Fitting a minibinder to an N-acetyltransferase

One phenylalanine stood out on this N-acetyltransferase. It sat on a strand, among other nonpolar side chains, and a 69-residue minibinder was modelled with both its opening loop and its first helix against that ring. The structures and outcomes described here all came from computation, and none was measured.

Target: MINLERHMQRVMADTGNPNLLNEIQDACRKKQAFCFGAPDAQIVLKPMVKDGIPYVLVWLGICDGCDGVARYLPEVKKLTRMSGGRWAEFHTTRKGFIRLGKRLGFERMPDDEDGFMVFRIRV

Starting binder: HFNEKDPIFIKTLLSFTLQMLKKDPKAGAKVSEEQRARFDELDELLDASGGKDKAVAKEWAELLKKVMQ

Modelled complex:
Amino acid sequence: MINLERHMQRVMADTGNPNLLNEIQDACRKKQAFCFGAPDAQIVLKPMVKDGIPYVLVWLGICDGCDGVARYLPEVKKLTRMSGGRWAEFHTTRKGFIRLGKRLGFERMPDDEDGFMVFRIRV
Amino acid sequence: HFNEKDPIFIKTLLSFTLQMLKKDPKAGAKVSEEQRARFDELDELLDASGGKDKAVAKEWAELLKKVMQ
């Protein structure tokens, strides 16, 4: 069982958003985001559209261990493809993803409005 | 890894897929208002059973497959 409390505290501190958990829970109640759980991971996917093209935002990805992105990327791509989405993307403050994202096939997009790095992978 | 046989996973997947369909203007144009209303009704029924109503899940998956062809 993944320890959600510790992971969420770290993520909220890292992003500077102490309301993040509440925002995710509210979006899930409104069916604007969807939480996919596993014993070792919690992954929140949010349906999005840009210029008429549906895609998936990986809003939260917490996993036991440092290789969670690599571990769950195939499943996130499958969920994106099965639902008609054209790409998945995530936003991060962690510079380690510059190298890891490239290795996993992500394209780095322009930073978002808050200055977070943005990584996109087409499916 | 995800348990694709888990009723909660299945419910989440179907609801996620419905919302993705609603975001797609191309696929959404193929969905009649009657079909959209039925999707919403099935989504509510599946939520009420916690994903355990297999007949609802089956009808949902069949309807979704039809509109995504």
């Amino acid at each position: 069982m993944i320890n959600l409390e510790r992971h969420m505290q770290r993520v909220m501190a890292d992003t500077g958003n102490p309301n993040l958990l509440n925002e995710i829970q509210d979006a899930c109640r409104k069916k604007q985001a969807f939480c996919f759980g596993a014993p070792d991971a919690q992954i929140v996917l949010k349906p999005m559209v840009k210029d008429g093209i549906p895609y998936v935002l990986v809003w939260l990805g917490i996993c036991d261990g440092c290789d969670g992105v690599a571990r769950y990327l195939p499943e996130v791509k499958k969920l994106t493809r099965m639902s008609g989405g054209r790409w998945a993307e995530f936003h991060t403050t962690r510079k380690g993803f510059i190298r890891l994202g490239k290795r996993l096939g992500f394209e780095r997009m322009p930073d978002d409005e808050d200055g977070f790095m943005v990584f996109r992978i087409r499916v | 890894h995800f348990n694709e046989k888990d009723p909660i996973f299945i419910k989440t997947l179907l609801s996620f897929t419905l919302q993705m369909l609603k975001k797609d203007p191309k696929a959404g144009a193929k969905v009649s208002e009657e079909q959209r209303a039925r999707f919403d009704e099935l989504d509510e029924l599946l939520d009420a059973s916690g994903g355990k109503d297999k007949a609802v899940a089956k009808e949902w998956a069949e309807l979704l497959k039809k509109v995504m062809q």

The phenylalanine was the target's F36. To one side, the binder's H1 and F2 met a target helix carrying Y72, E75 and L79. To the other, the binder's F16 and M20 lay over the strands around the target's P47 and V56. A script chose the changes, and each step was compared with the running best, initially the starting binder.

The first step changed H to M at position 1, F to N at 9, K to I at 23 and D to G at 43. On the target, H1 had hydrogen-bonded to Y72 and E75, F9 had touched F36, K23 had lain along P47, M48 and V49, and D43 had formed a salt bridge with K31. With these changes, contact with the target was predicted to weaken greatly. M1 moved to the target's M82, I23 kept the old contacts, and N9 and G43 held nothing steadily. The binder's F2 also lost its backbone hydrogen bond to E75. The damage could have come from several places.

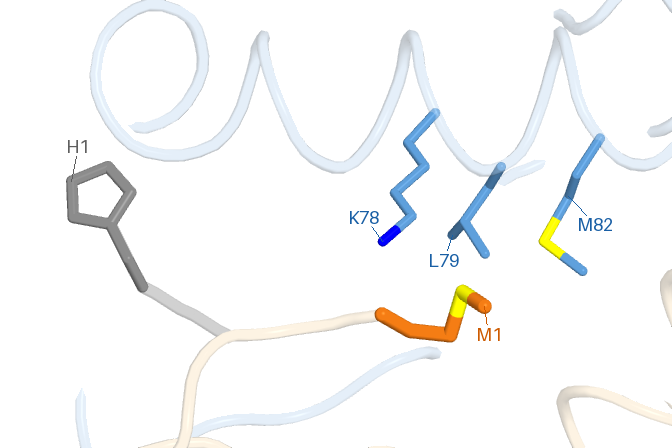
H to M at position 1 near the target's K78, L79 and M82, with the old binder laid onto the new pose; old side chains are gray, new ones orange and target residues blue. Each close-up shows one of several predicted models, with close polar atoms joined by dashes; the description keeps to bonds found in a majority of the models.

Next came D to E at position 24, a loop residue that rested on the target's P54. Applied to the running best, it disfavored predicted binding. E24 kept P54 and reached the target's R86 for a salt bridge, while the binder's F2 slipped off L79. An exposed ion pair competes with water, which may be why it brought no benefit.

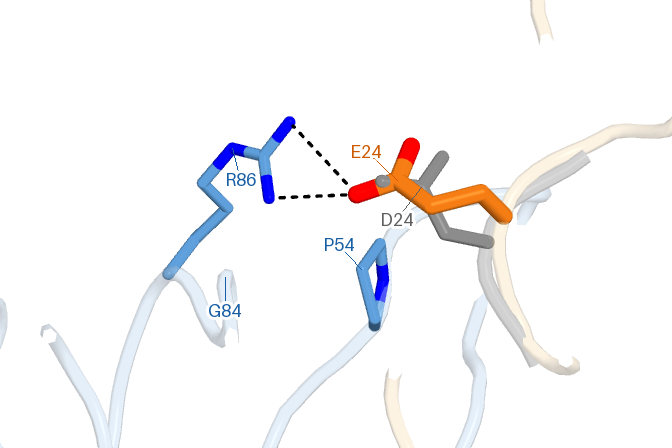
D to E at position 24, with the target's P54, G84 and R86.

The following step made F to K at position 2, Q to W at 19, K to D at 23 and D to Y at 24. F2 had nestled among the target's F36, G37, I43, Y72, E75 and L79, Q19 had touched F34 and P47, and the other two had covered P47 to V49 and P54. Predicted binding fell far below the running best. The variant could not be placed reliably. A charge in F2's largely nonpolar pocket was a plausible culprit, though not an isolated one.

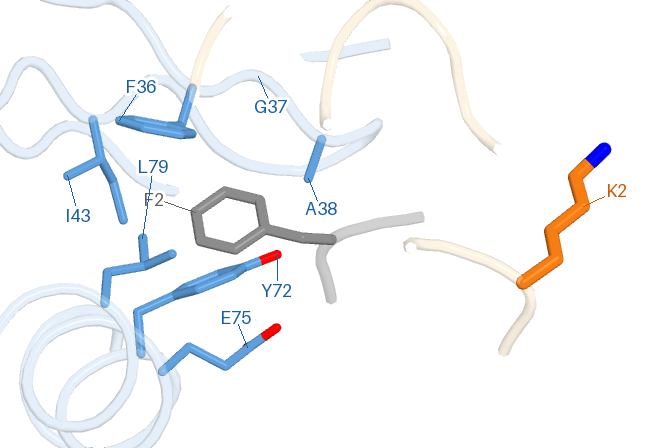
F to K at position 2, laid onto the earlier pose, with the target's F36, I43, Y72, E75 and L79.

K to L at position 23 then came alone, replacing the lysine along the target's P47, M48 and V49. Contact was expected to stay about as strong, and the running best was kept. L23 held P47 and M48 but not V49. Lysine's carbon chain, more than its charge, had probably been doing the work.

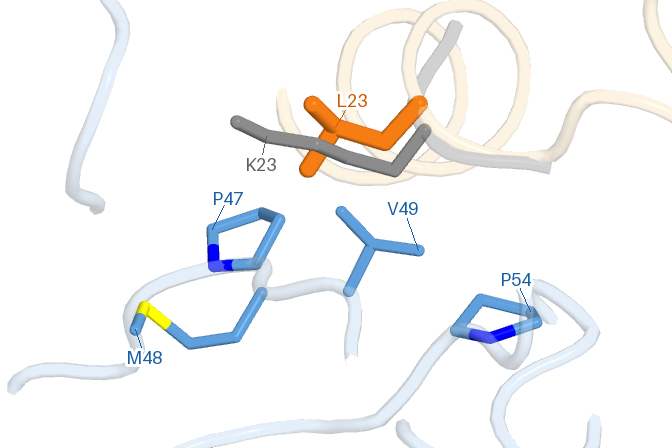
K to L at position 23, with the target's P47, M48, V49 and P54.

Another step combined F to T at position 2, F to W at 9, F to L at 16 and K to R at 23. Besides the residues at F2's pocket, F36 and P47 to V49, this altered F16, which had spanned the target's F34, F36, L45, P47, V56, L79 and S83. The set strongly disfavored binding in the prediction. No dependable pose emerged. Shrinking two well-enclosed rings at once may have left too much space unfilled.

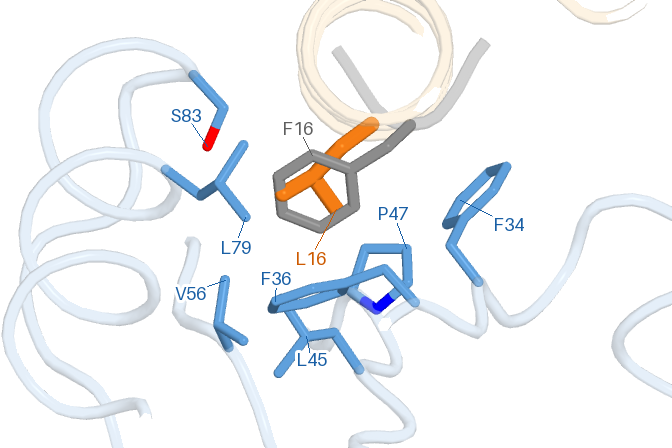
F to L at position 16, with the target's F34, F36, L45, P47, V56, L79 and S83.

M to Q at position 68 altered a third-helix residue that only grazed the target's M82 and S83. Computed binding was about level with the running best, which stayed. Q68 still brushed M82, and so marginal a contact apparently tolerated a polar side chain.

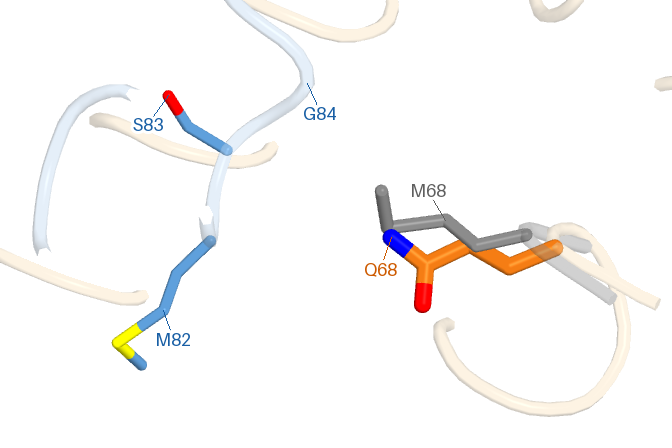
M to Q at position 68, with the target's M82, S83 and G84.

The first helix then received F to Q at position 9, T to S at 12, Q to N at 19 and M to K at 20. The first three had covered the target's F36, F34 and P47 between them, and M20 had reached P47, P54, Y55, V56 and S83. The interaction was predicted to weaken sharply. Its geometry was left uncertain. Shorter, more polar or charged side chains likely suited this greasy surface poorly.

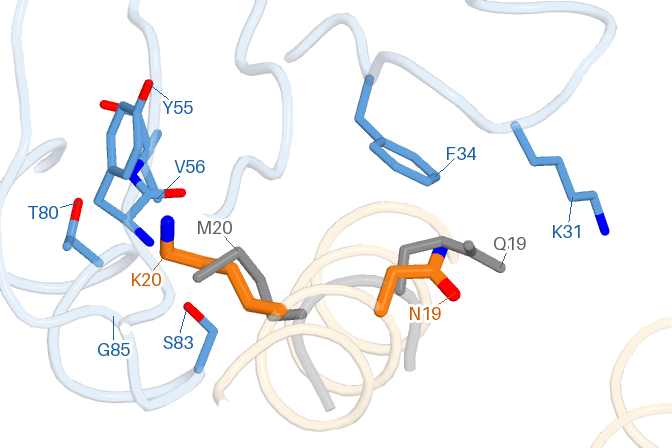
M to K at position 20 and Q to N at 19, laid onto the earlier pose, with target residues including F34, Y55, V56 and S83.

Next were H to F at position 1, F to Y at 16, M to L at 20 and K to L at 23, replacing the hydrogen bonder at the target's Y72 and E75 and three residues around its P47. Together they heavily disfavored modelled binding. Y16 kept its predecessor's neighbors and added hydrogen bonds to the target's S83 and L79 backbone. But L20 lost P54, Y55 and V56, F1 made no hydrogen bonds, and the binder's F2 lost its own to E75. Those losses may have outweighed the gains, leaving tyrosine's own effect unknown.

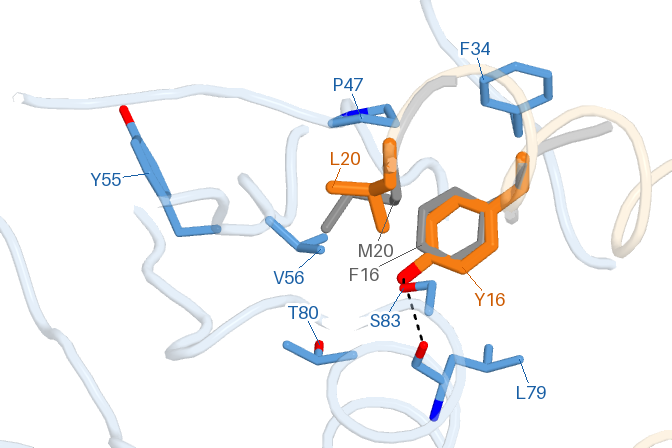
F to Y at position 16 and M to L at 20, with target residues including F34, P47, V56, L79 and S83.

H to F at position 1 was then made alone, removing the histidine bonded to the target's Y72 and E75. Predicted binding went down against the running best. F1 leaned on the target's A38, A41, C63, Y72 and E75, but the histidine's hydrogen bonds were gone, and neighboring F2 lost I43, Y72 and its bond to E75. Histidine's polar ring seemed to position the loop in a way that extra packing could not replace.

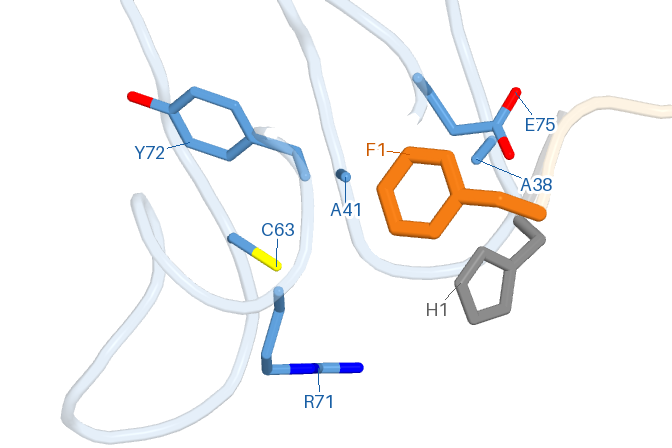
H to F at position 1, with the target's A38, A41, C63, R71, Y72 and E75.

F to M at position 9 replaced a ring resting on the target's F36. The hold on the target was expected to weaken. M9 touched F36 and G37, yet the binder's H1 and F2 lost their backbone hydrogen bonds to Y72 and E75. The rigid ring may have braced the opening loop better than a flexible chain could.

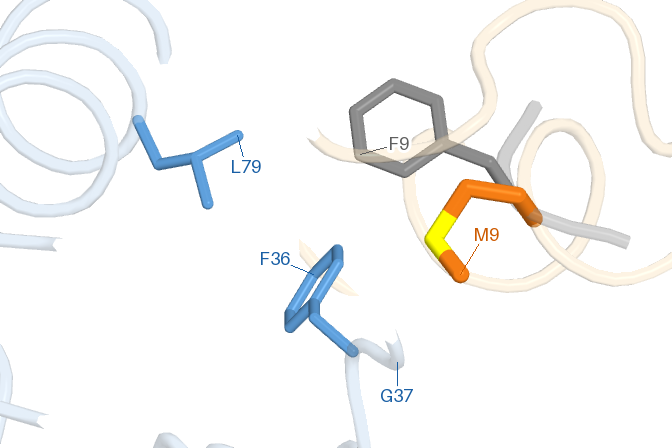
F to M at position 9, with the target's F36, G37 and L79.

F to N at position 16 changed only the ring in the hollow lined by the target's F34, F36, L45, P47, V56 and L79. It strongly disfavored predicted binding. No trustworthy arrangement of the complex remained. A small polar amide presumably could not fill this hydrophobic space, and here the change had no companions to share the blame.

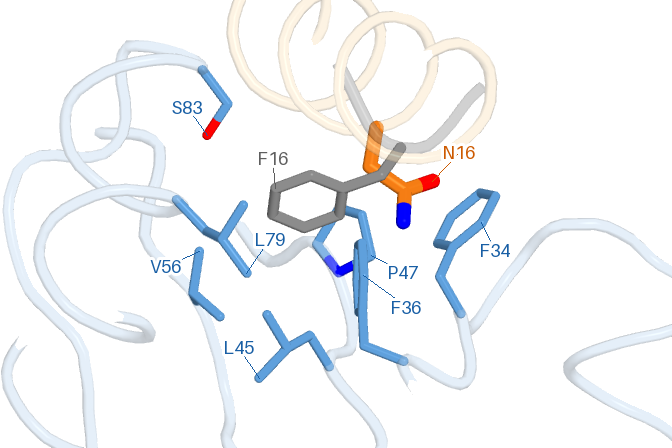
F to N at position 16, laid onto the earlier pose, with the target's F34, F36, L45, P47, V56, L79 and S83.

The next step joined H to F at position 1, Q to E at 19, K to V at 23 and D to E at 47. The old residues had met the target's Y72 and E75, F34 and P47, P47 to V49, and K31, respectively. Computed binding dropped far below the running best. E19 and E47 preserved their contacts, V23 only skimmed its patch, and the binder's F2 again lost its bond to E75. The drop exceeded that from F1 alone, so the other changes probably contributed.

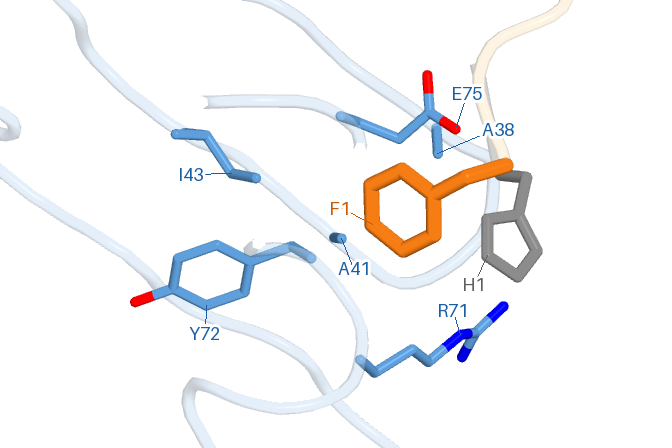
H to F at position 1, with the target's A38, A41, I43, R71, Y72 and E75.

Then came L to A at position 13, P to K at 25, Q to E at 35 and D to E at 43. L13 had lightly brushed the target's F36, L79 and M82, P25 had touched G52, Q35 had no steady partner, and D43 had paired with K31. Contact was predicted to weaken. K25 and E43 kept the old contacts, A13 no longer reached M82, and the binder's F2 lost L79. These small shifts did not clearly explain the result.

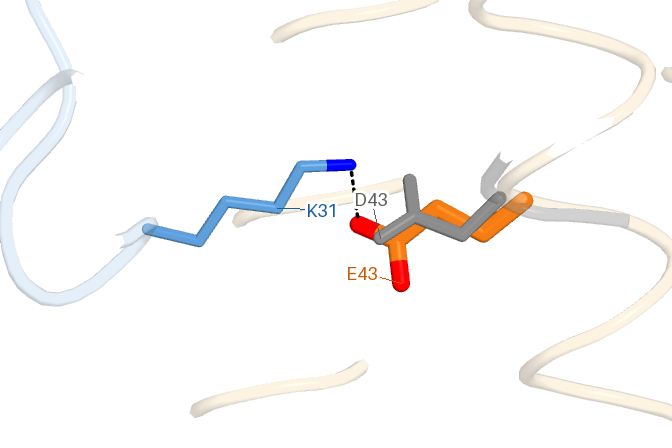
D to E at position 43, with the target's K31.

The following step made A to K at position 27, A to P at 29, E to K at 34 and D to E at 43. Only D43, through its salt bridge to K31, had steadily touched the target. The combination favored predicted binding, and all four changes entered the running best. E43 kept the bridge, and the other three stayed off the target. The binder's P25 gained V49 and M68 settled on S83, while Q19 left P47 and D47 lost its bridge to K31. Proline may have stiffened the loop, but no single change could be credited.

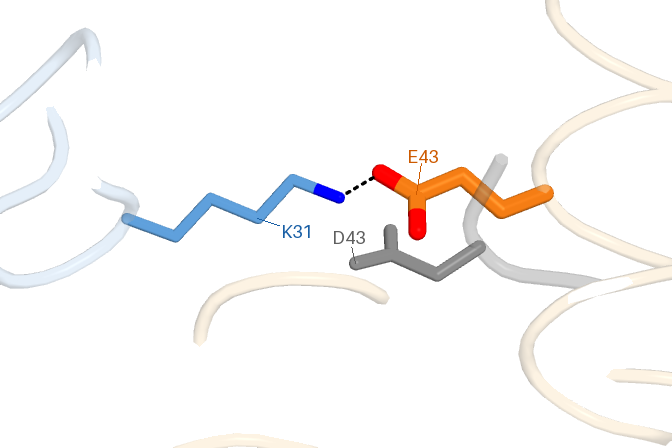
D to E at position 43, with the target's K31.

That design received F to V at position 2, S to Y at 15, F to Y at 16 and E to K at 43. F2 and F16 had filled their pockets beside the target's F36, S15 had touched F34, and E43 had paired with K31. Modelled binding was far down on the running best. The prediction gave no credible placement. An underfilled pocket, crowding near F34 and lysine facing lysine were all possible causes.

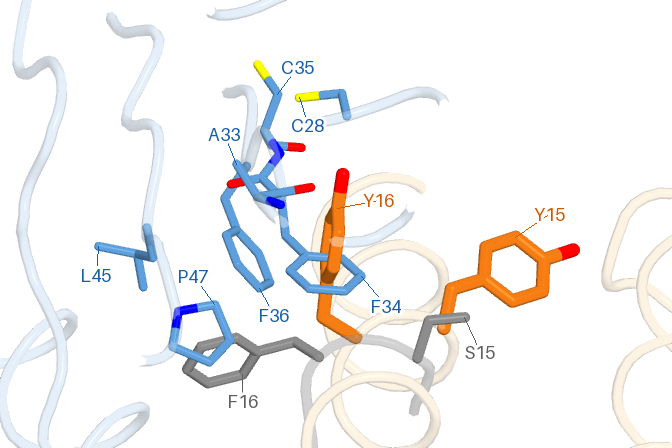
F to Y at position 16 and S to Y at 15, laid onto the earlier pose, with target residues including F34, F36, L45 and P47.

L to I at position 13 reshaped a side chain in faint contact with the target's F36, L79 and M82. Binding was expected to weaken greatly. I13 pressed on L79 and M82, while the binder's H1 lost its packing against E75 and F2 its hydrogen bond there. Isoleucine branches close to the backbone, and that shape may have nudged the opening loop out of place.

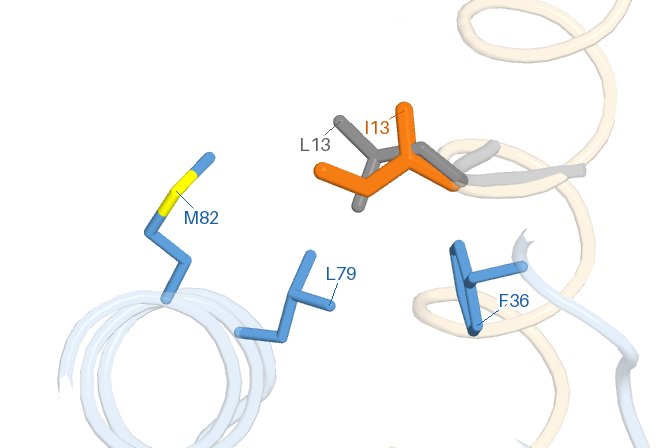
L to I at position 13, with the target's F36, L79 and M82.

Next came F to W at position 2, T to I at 12, S to D at 15 and M to R at 68. F2 had occupied its pocket, T12 had touched the target's F34 and F36, S15 had met F34, and M68 had rested on S83. The group strongly disfavored computed binding. No convincing pose was found. Tryptophan may have been too bulky, or aspartate unwelcome beside F34.

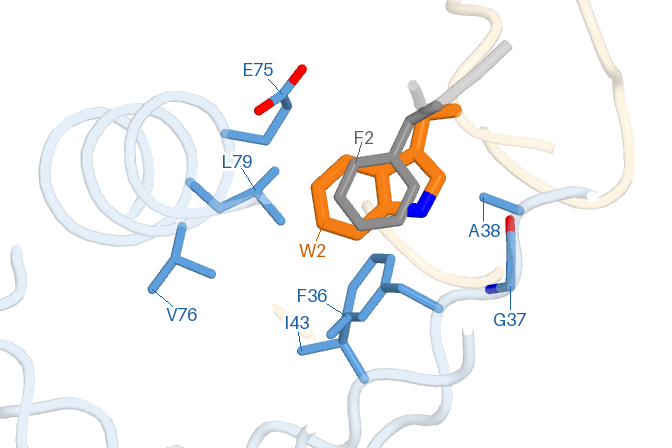
F to W at position 2, with target residues including F36, I43, E75 and L79.

W to F at position 60 changed a third-helix residue with no steady target contact. Predicted binding rose above the running best, and the change was kept. F60 stayed off the target too. The binder's Q19 regained P47, the salt bridge to the target's K31 passed from E43 to D47, and the binder's K11 came near K31 despite their like charges. The contacts did not explain the gain, though altered packing within the binder might have.

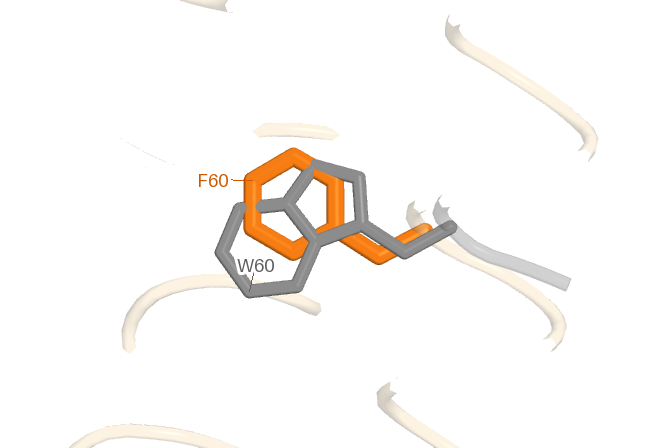
W to F at position 60, with no target residue close enough to be drawn.

This was the best design overall, with a confidently modelled interface and predicted binding far better than the start. It carried A to K at position 27, A to P at 29, E to K at 34, D to E at 43 and W to F at 60.

Final binder: HFNEKDPIFIKTLLSFTLQMLKKDPKKGPKVSEKQRARFDELEELLDASGGKDKAVAKEFAELLKKVMQ

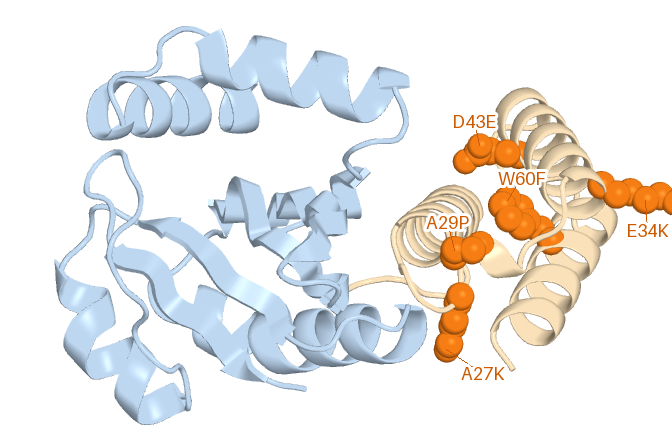
The whole final complex, with the target pale blue, the binder pale orange and side chains that differ from the start as orange spheres.

For this target, the predictions favored a nonpolar core around its F36. On the binder, that meant phenylalanine at 16 to fill the central hollow and at 9 to rest on F36, with leucine kept at 13. Phenylalanine at 2 and methionine at 20 also made broad contacts, though neither was changed alone. Histidine at 1 supplied hydrogen bonds to the target's Y72 and E75, and every variant that lost the neighboring backbone bond from F2 to E75 fared worse. At the rim, the favored designs kept acidic residues at 43 and 47 facing the target's K31, while 23 tolerated leucine and 68 glutamine.

The predictions argued against a small polar residue at 16, against disturbing the opening loop, and against counting on an added salt bridge or extra packing to help. The improvements they did favor left the core residues intact and came from changes at or beyond the edge of the interface.